# Designing a nanobody against a PIN domain nuclease

The surface that this nanobody covers is a mostly helical patch, bordered by loops, on a PIN domain nuclease from a Cupriavidus toxin-antitoxin system. It presents a mixture of aliphatic, polar and charged side chains. All structures and binding changes described here are computed predictions, not laboratory measurements.

Target sequence: MKLLLDTHIALWAAKGSANLPSAAAALIGDASNEIYVSVISLWEIGVKASNGKLDVTATQASTVFDICGYRTLDINRFHIRTLDGLAMCPGHKDPFDRMLVAQALTEGMTLVTADAKMTAYRPTTRVV

Starting nanobody: EVQLVESGGGLVQAGGSLRLSCVASGIDISLYPIAWYRQPPGNERDWVATIYRERTEYADSVKGRFTVSRDNAKNTLYLQMNSLEPEDTATYYCWDFSESIWGQGTLVTVSS

Modelled complex:
């Protein structure tokens, strides 16, 4: 499968964090799966770092994602077109998460997330 | 508390070799991505190399000349630097991704 990791899953997996759910660890550790991290996640990391909410920069995170074997997914206008048709998730309006869903849908990927509100986008999302 | 302590820096002539060490405490470096960075005088810190489990990656400018390795029993990261050039002059730091901790750095000066 082609797996797109949300920002928290990507960071937890790369850190070896105990916060990473075992279901996500199993998916990421399966060599038959291709692991992607979006430039949208790198942007979110950069925003949070600039606000003091993360202690790593987007560039530092990118070098670590590379050594982990994660592929970078760029953004294009087809992803934005998919976003226009994407239904709003009740109680969840995070523009980063909505763009990640749109990218996963466009590219035929599964978005791996720990956010239970993302069940609204199944089967595109895999809530772990 | 995670601590990283670099050592092994010094003055060396171009074409020479040097081996840097980074001793870690409070973290098992065999389990996490650990990197070398360098800061040339008056410049920003530049990525040099990363090691994670059995994988290594290098910046293009050092590939083939530098080798990162570790000794898990000593919880120590190494950077073997060969064929040194004056452009390699910098303060070298090790960096731990999991806690985002930097060492204090060790100065390498390569004379022409």
């Amino acid at each position: 499968m082609k797996l797109l990791l949300d920002t928290h899953i990507a960071l937890w997996a790369a850190k070896g964090s105990a916060n990473l759910p075992s279901a996500a660890a199993a998916l990421i550790g399966d060599a038959s799966n291709e692991i992607y991290v979006s430039v949208i996640s790198l942007w979110e990391i950069g925003v949070k770092a600039s606000n003091g909410k993360l202690d790593v920069t987007a560039t530092q995170a990118s070098t670590v994602f590379d050594i982990c074997g994660y592929r970078t997914l760029d953004i294009n206008r087809f992803h934005i077109r998919t976003l226009d048709g994407l239904a709003m998730c009740p109680g969840h309006k995070d523009p980063f998460d909505r763009m990640l869903v749109a990218q996963a849908l466009t590219e035929g990927m599964t978005l791996v997330t720990a956010d239970a509100k993302m069940t609204a986008y199944r089967p595109t999302t895999r809530v772990v | 508390e995670v601590q990283l302590v670099e050592s092994g820096g010094g003055l060396v002539q171009a074409g020479g070799s040097l081996r840097l060490s980074c001793v870690a405490s409070g973290i098992d470096i065999s389990l996490y991505p650990i990197a070398w960075y360098r800061q040339p005088p008056g410049n920003e810190r530049d990525w040099v190399a990363t090691i994670y489990r059995e994988r290594t990656e290098y910046a293009d400018s050092v590939k083939g000349r530098f080798t990162v390795s570790r000794d898990n029993a000593k919880n120590t990261l190494y950077l073997q630097m060969n064929s040194l050039e004056p452009e390699d002059t910098a303060t070298y730091y090790c960096w731990d991704f999991s806690e985002s901790i930097w060492g204090q750095g060790t100065l390498v000066t390569v004379s022409s």

Residues are numbered sequentially along each chain, without an antibody numbering scheme. The binder's first complementarity-determining loop, CDR1, lies against target Lys15, Gly16 and Val64. CDR2 covers target Ile67 and Cys68, while CDR3 spans target Ala14, Lys15, Asp55, Val56, Gln60 and Val64.

Every substitution is in the binder. Each variant is made from, and compared with, the best design so far, called the parent sequence.

## 1. Tyr32Asn and Phe97Thr

Our model suggests that Tyr32Asn with Phe97Thr greatly hinders recognition of the target. In the parent, Tyr32 in CDR1 rests on target Lys15 and Gly16, and Phe97 in CDR3 lies among target Ala14, Lys15, Val56 and Val64. The variant has no reliable binding pose. Trading two aromatic rings for small polar groups probably removes too much packing surface, although the two effects cannot be separated here.

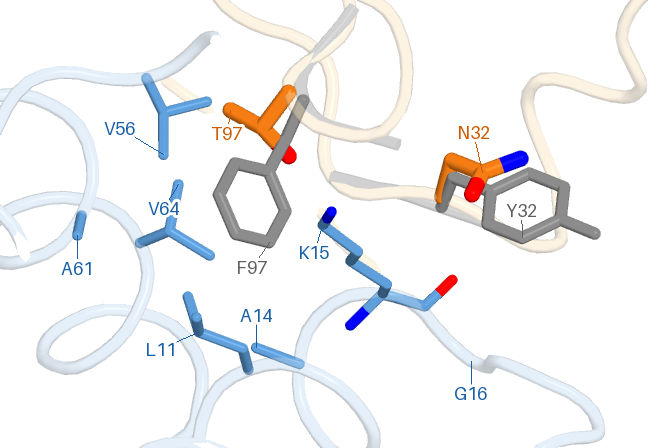
Phe97Thr and Tyr32Asn are overlaid on the parent's pose near target Ala14, Lys15, Gly16, Val56 and Val64, with old side chains gray, new ones orange and target residues blue. Only one of the repeated predictions is pictured each time, with dashes for its possible hydrogen bonds; a bond that most other predictions lack is treated as absent in the text.

## 2. Phe97Lys

The binder bearing Phe97Lys is predicted to engage the target far less tightly than the parent sequence does. It cannot be placed on the target with confidence. Lysine has a long aliphatic stem, but its charged tip is probably costly to bury where the phenyl ring meets target Val56 and Val64.

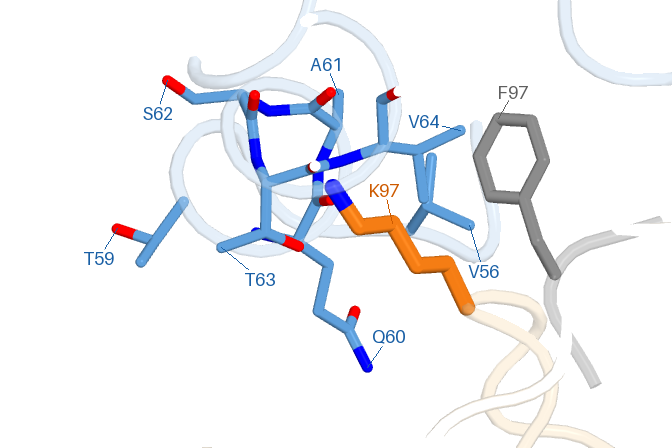
Phe97Lys is overlaid on the parent's pose near target Val56, Gln60, Ala61 and Val64.

## 3. Pro33Asp

Think of Pro33Asp as a large downgrade to predicted binding. Pro33 in CDR1 makes a nonpolar contact with target Val64, and with aspartate there no dependable complex emerges. A likely reason is that a carboxylate must shed water to approach valine, which offers no hydrogen bond from its side chain in return.

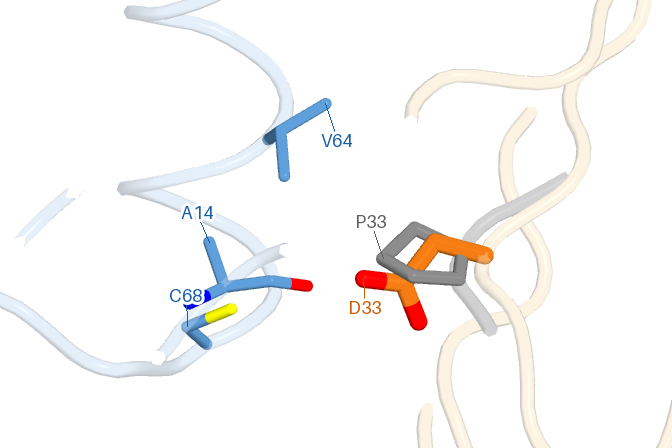
Pro33Asp is superimposed on the parent's pose beside target Ala14, Val64 and Cys68.

## 4. Ser98Asp

Our model suggests that Ser98Asp severely impairs recognition. Ser98 in CDR3 only grazes target Lys15. An acid might be expected to pair with that lysine, yet the variant finds no convincing pose. The parent's faint contact does not explain so large a loss.

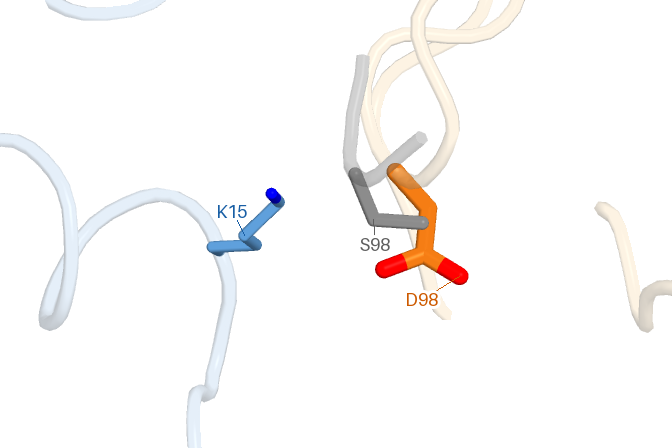
Ser98Asp is shown beside target Lys15.

## 5. Arg55Tyr and Ser100Gly

With Arg55Tyr and Ser100Gly, the binder is expected to hold the target much less tightly than its parent does. Arg55 in CDR2 lies against target Ile67 and hydrogen-bonds to the backbone of target Ile67 and Cys68. Ser100 in CDR3 bonds to the backbone of target Asp55. The variant's placement is uncertain. Tyrosine cannot reproduce arginine's array of donors and glycine has no hydroxyl, so either substitution could remove a polar anchor.

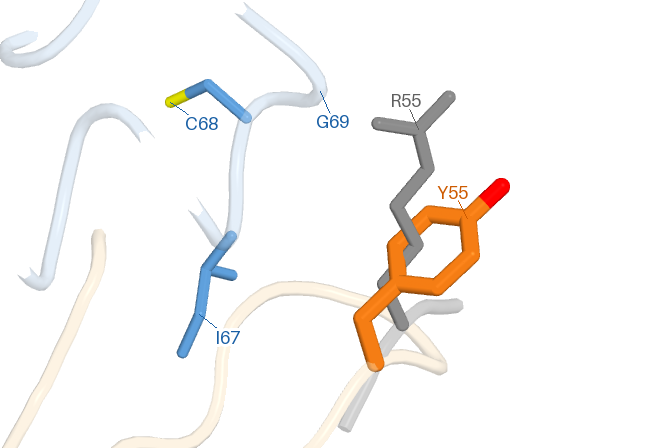
Arg55Tyr is shown with target Ile67, Cys68 and Gly69.

## 6. Thr50Gly and Ser98Leu

Think of Thr50Gly with Ser98Leu as a downgrade to modelled binding. Thr50 in CDR2 sits against target Ile67, which glycine scarcely reaches, and Leu98 touches target Lys15 as faintly as serine does. Binder Arg55 gains contact with target Gly69 but loses its bond to the backbone of target Cys68. Looser packing around CDR2 is a plausible cause, though the leucine may contribute.

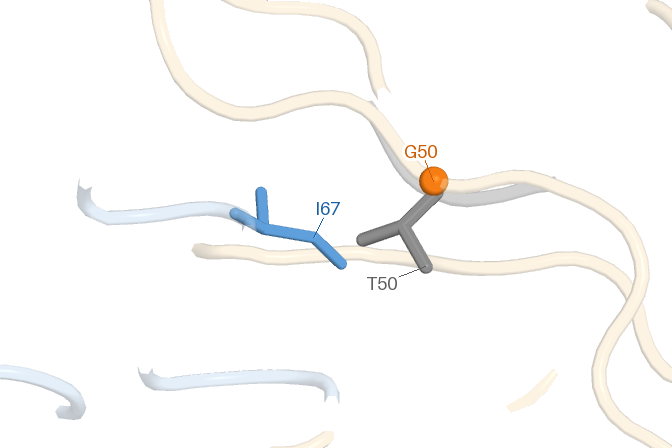
Thr50Gly is shown next to target Ile67.

## 7. Phe97Asp

Our model suggests that Phe97Asp strongly hinders recognition. No trustworthy pose remains once the ring is gone from target Ala14, Lys15, Val56 and Val64. Despite the lysine, this site is largely nonpolar, and a short, charged side chain probably leaves it unfilled while resisting burial.

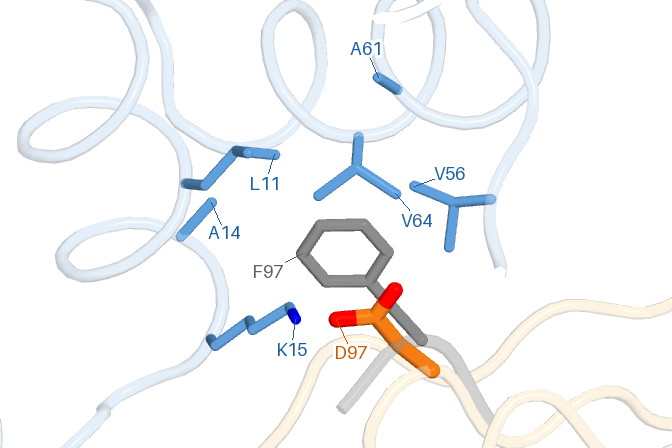
Phe97Asp is overlaid on the parent's pose among target Leu11, Ala14, Lys15, Val56, Ala61 and Val64.

## 8. Tyr52Pro and Ser100Thr

The binder bearing Tyr52Pro and Ser100Thr is predicted to bind far more weakly than the parent sequence. In the parent, Tyr52 in CDR2 covers target Ile67 and Cys68, and binder Ser100 bonds to target Asp55; the variant has no well-defined pose. Proline removes the aromatic ring and may distort the loop. Threonine keeps a hydroxyl, but its added methyl could also interfere.

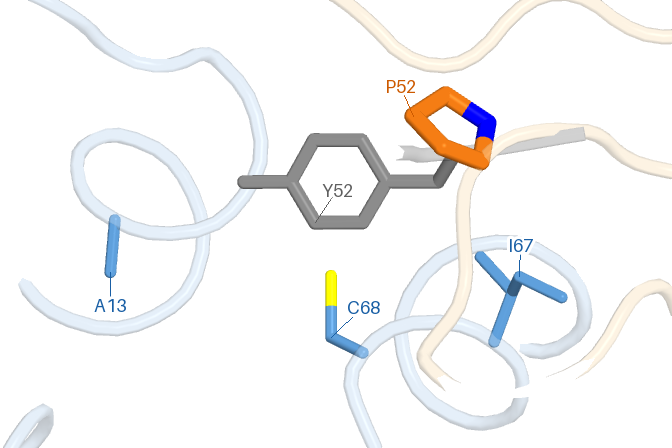
Tyr52Pro is superimposed on the parent's pose near target Ala13, Ile67 and Cys68.

## 9. Thr56Val and Ser98Thr

Think of Thr56Val with Ser98Thr as an upgrade to predicted binding. Binder Thr98 settles against target Lys15, which serine only brushes. In CDR2, Val56 remains as marginal to target Ile67 as the threonine it replaces. The extra methyl at position 98 may improve packing, but neither substitution is tested alone. Both are carried forward, and this variant replaces the starting nanobody as the parent sequence.

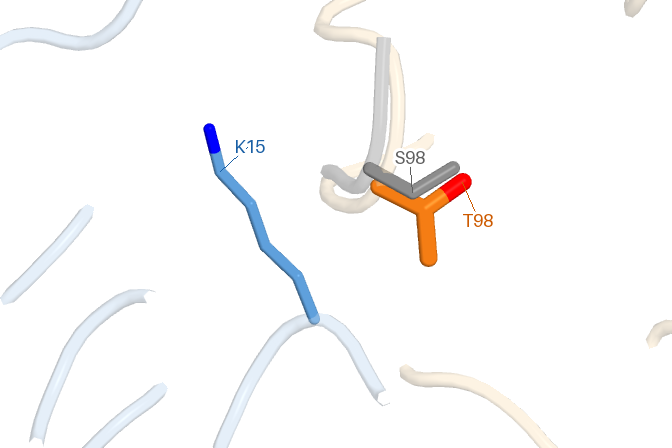
Ser98Thr is shown beside target Lys15.

## 10. Phe97Trp

Our model suggests that Phe97Trp greatly weakens recognition. Tryptophan keeps the phenylalanine's partners, reaches target Leu11 and Ala61, and hydrogen-bonds to the backbone of target Ala14. These added contacts do not account for the outcome. The larger ring may fit only with strain, so more contact need not mean a better interface.

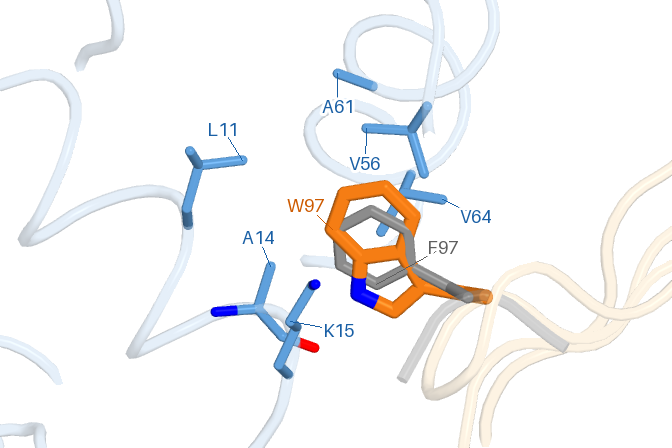
Phe97Trp is shown among target Leu11, Ala14, Lys15, Val56, Ala61 and Val64.

## 11. Trp95Gln

The binder bearing Trp95Gln is computed to engage the target much less tightly than its parent does. Trp95 in CDR3 spreads across target Val56, Gln60 and Val64, whereas the glutamine variant cannot be reliably positioned. A flexible amide is probably a poor replacement for a broad ring lying over valines.

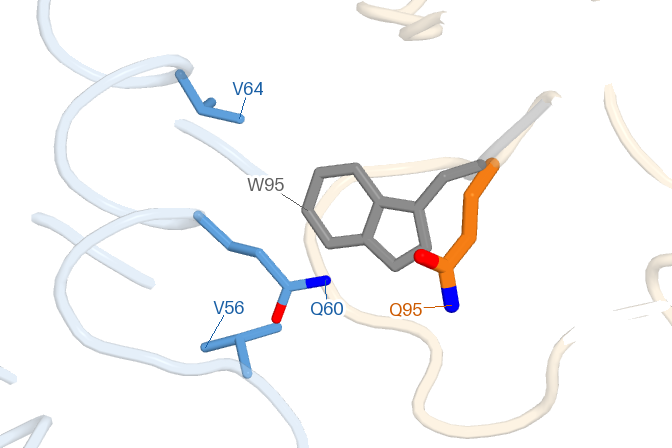
Trp95Gln is overlaid on the parent's pose against target Val56, Gln60 and Val64.

## 12. Tyr52Met and Ser100His

Tyr52Met with Ser100His amounts to a large downgrade to predicted binding. Binder Met52 retains the tyrosine's contacts with target Ile67 and Cys68. Binder His100 touches target Asp55 and Val56 but lacks serine's hydrogen bond to the target backbone. That missing bond may matter, as may the exchange of a rigid ring for a flexible chain.

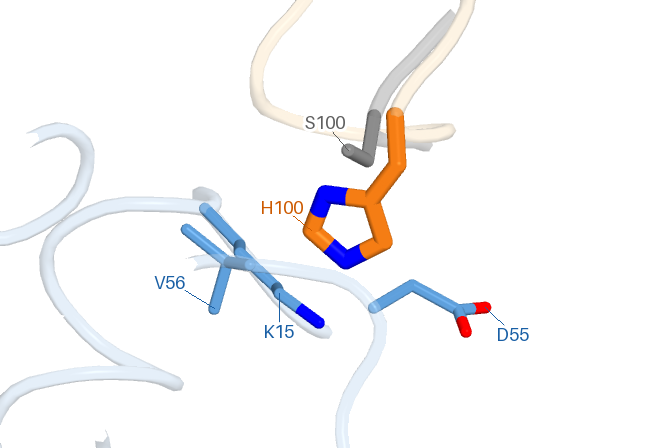
Ser100His is shown with target Lys15, Asp55 and Val56.

## 13. Phe97Ser

Our model suggests that Phe97Ser sharply reduces recognition. The variant yields no credible pose, and serine is too small to bridge target Ala14, Val56 and Val64 as the ring does. Since small, charged and larger aromatic replacements all fare badly, this site appears to select for both size and nonpolar character.

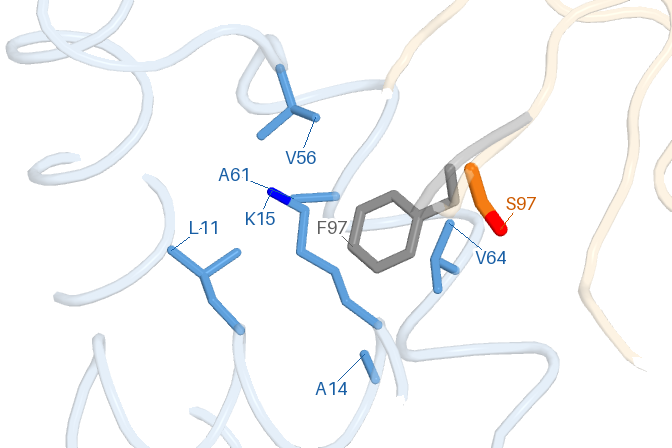
Phe97Ser is shown among target Leu11, Ala14, Lys15, Val56, Ala61 and Val64.

## 14. Pro33Ile

The binder bearing Pro33Ile is predicted to engage the target more tightly than the parent sequence does. Isoleucine keeps proline's contact with target Val64 and extends to target Ala14 and Ile67, although binder Tyr32 eases away from target Lys15. A branched hydrocarbon probably fills this nonpolar space more completely, consistent with the poor result for aspartate. Pro33Ile joins the parent sequence.

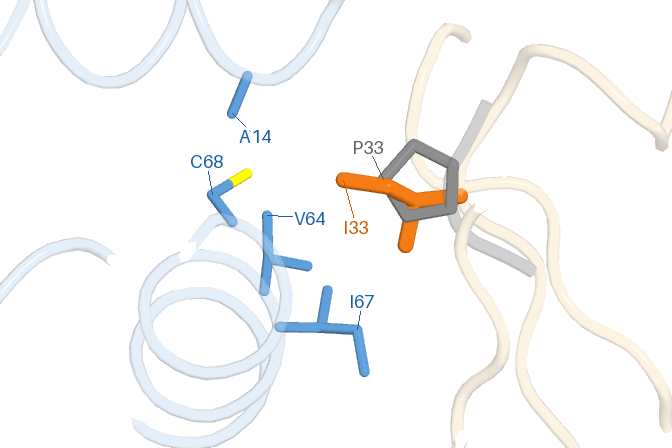
Pro33Ile is shown with target Ala14, Val64, Ile67 and Cys68.

## 15. Glu57Leu

Think of Glu57Leu as an upgrade to modelled binding. Glu57 in CDR2 rests on target Ile67 but brings its negative charge close to target Asp66. Leucine lies against both, while binder Tyr52 gives up its contact with target Cys68. The gain plausibly comes from relieving repulsion while preserving nonpolar packing. Glu57Leu is carried forward.

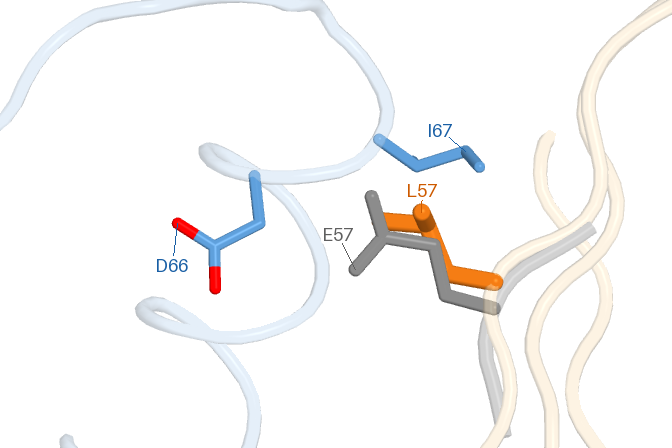
Glu57Leu is shown beside target Asp66 and Ile67.

## 16. Tyr32His and Thr50Trp

Our model suggests that Tyr32His with Thr50Trp greatly hinders recognition. Binder Tyr32 now only skims target Lys15, and histidine makes no consistent contact. Binder position 50 shifts from target Ile67 to Thr63 and Val64.

Elsewhere, binder Tyr37 and Ser100 gain hydrogen bonds to target Gln60 and Asp55, respectively, and binder Tyr52 regains target Cys68. However, binder Ile33, Trp47 and Trp95 lose their respective contacts with target Val64, Thr63 and Val56. The bulky indole may displace its neighbours, though its effect is not isolated.

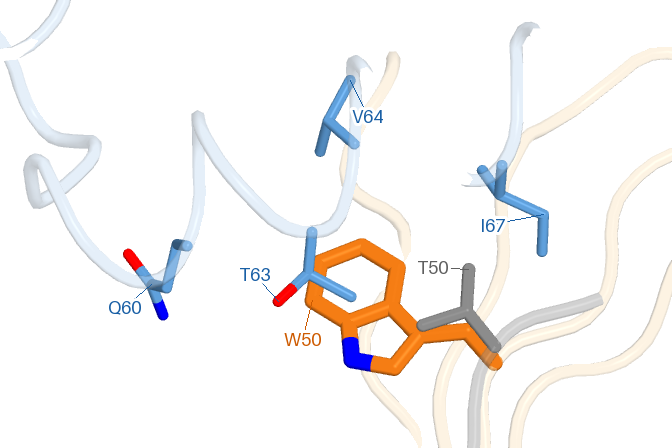
Thr50Trp is shown with target Gln60, Thr63, Val64 and Ile67.

## 17. Arg55Ile and Leu57Asp

With Arg55Ile and Leu57Asp, the binder is expected to engage the target far less tightly than its parent does. Both new residues still touch target Ile67, but the arginine's bond to that residue's backbone and the leucine's contact with target Asp66 disappear. Binder Ile33 also loses target Ala14. The missing bond and the return of an acid near target Asp66 could each contribute.

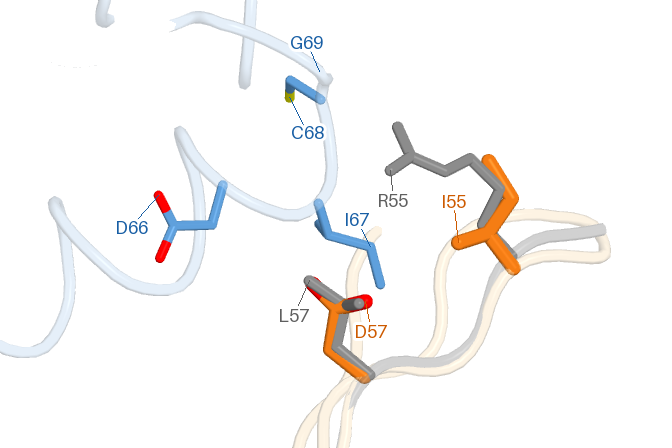
Arg55Ile and Leu57Asp are shown with target Asp66, Ile67, Cys68 and Gly69.

## 18. Leu57Asp and Trp95Leu

Think of Leu57Asp with Trp95Leu as a large downgrade to predicted binding. In the parent, Leu57 meets target Asp66 and Ile67, and Trp95 covers target Val56, Gln60 and Val64. The variant has no dependable pose. Aspartate may restore charge repulsion, while leucine offers less surface than tryptophan; their shares of the loss are unknown.

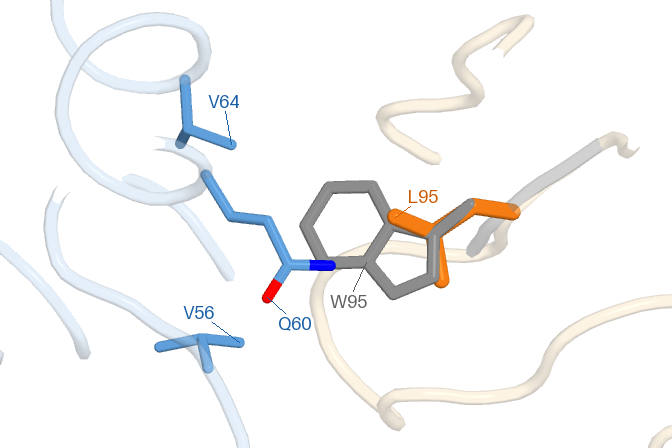
Trp95Leu is overlaid on the parent's pose near target Val56, Gln60 and Val64.

## The resulting design

The best design overall is variant 15, which combines Pro33Ile, Thr56Val, Glu57Leu and Ser98Thr. Its predicted binding is far better than that of the starting nanobody, and its interface is modelled with confidence.

Final sequence: EVQLVESGGGLVQAGGSLRLSCVASGIDISLYIIAWYRQPPGNERDWVATIYRERVLYADSVKGRFTVSRDNAKNTLYLQMNSLEPEDTATYYCWDFTESIWGQGTLVTVSS

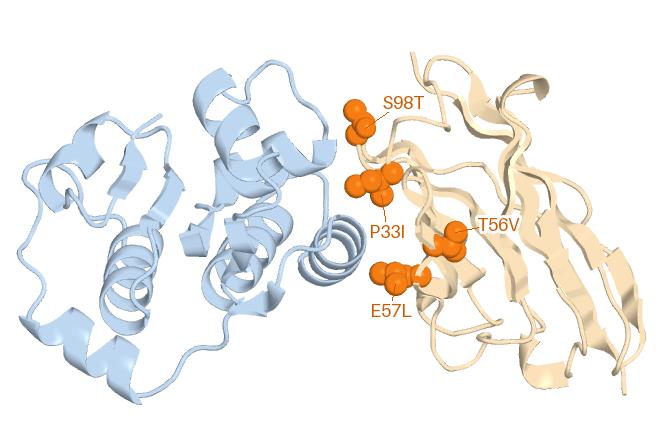
The whole final complex shows the target in pale blue and the binder in pale orange, with side chains that differ from the start as orange spheres.

## What this target wants from a binder

The predictions favor a closely fitted nonpolar core. Binder position 97 calls for phenylalanine, which in the final design meets target Leu11, Ala14, Lys15, Val56 and Val64. Position 95 favors tryptophan's broad ring over target Val56, Gln60 and Val64, and position 33 favors a branched hydrocarbon between target Ala14, Val64 and Ile67. Alongside them, framework Trp47 rests on target Thr63.

Around target Ile67, the favored binder residues are a compact Thr50, an aromatic Tyr52 and an uncharged Leu57. Binder Arg55 and Ser100 supply hydrogen bonds to the target backbone at Ile67 and Asp55, and binder Thr98, introduced with Val56, leans on target Lys15. Of these surrounding positions, only 57 has its preferred residue supported by a single substitution, so the others are less certain.

The predictions argue against charge at binder position 97, acids at 33, 57 or 98, and smaller side chains at 95 or 97. They also discourage extra bulk at 97, and possibly at 50, even when it brings new contacts.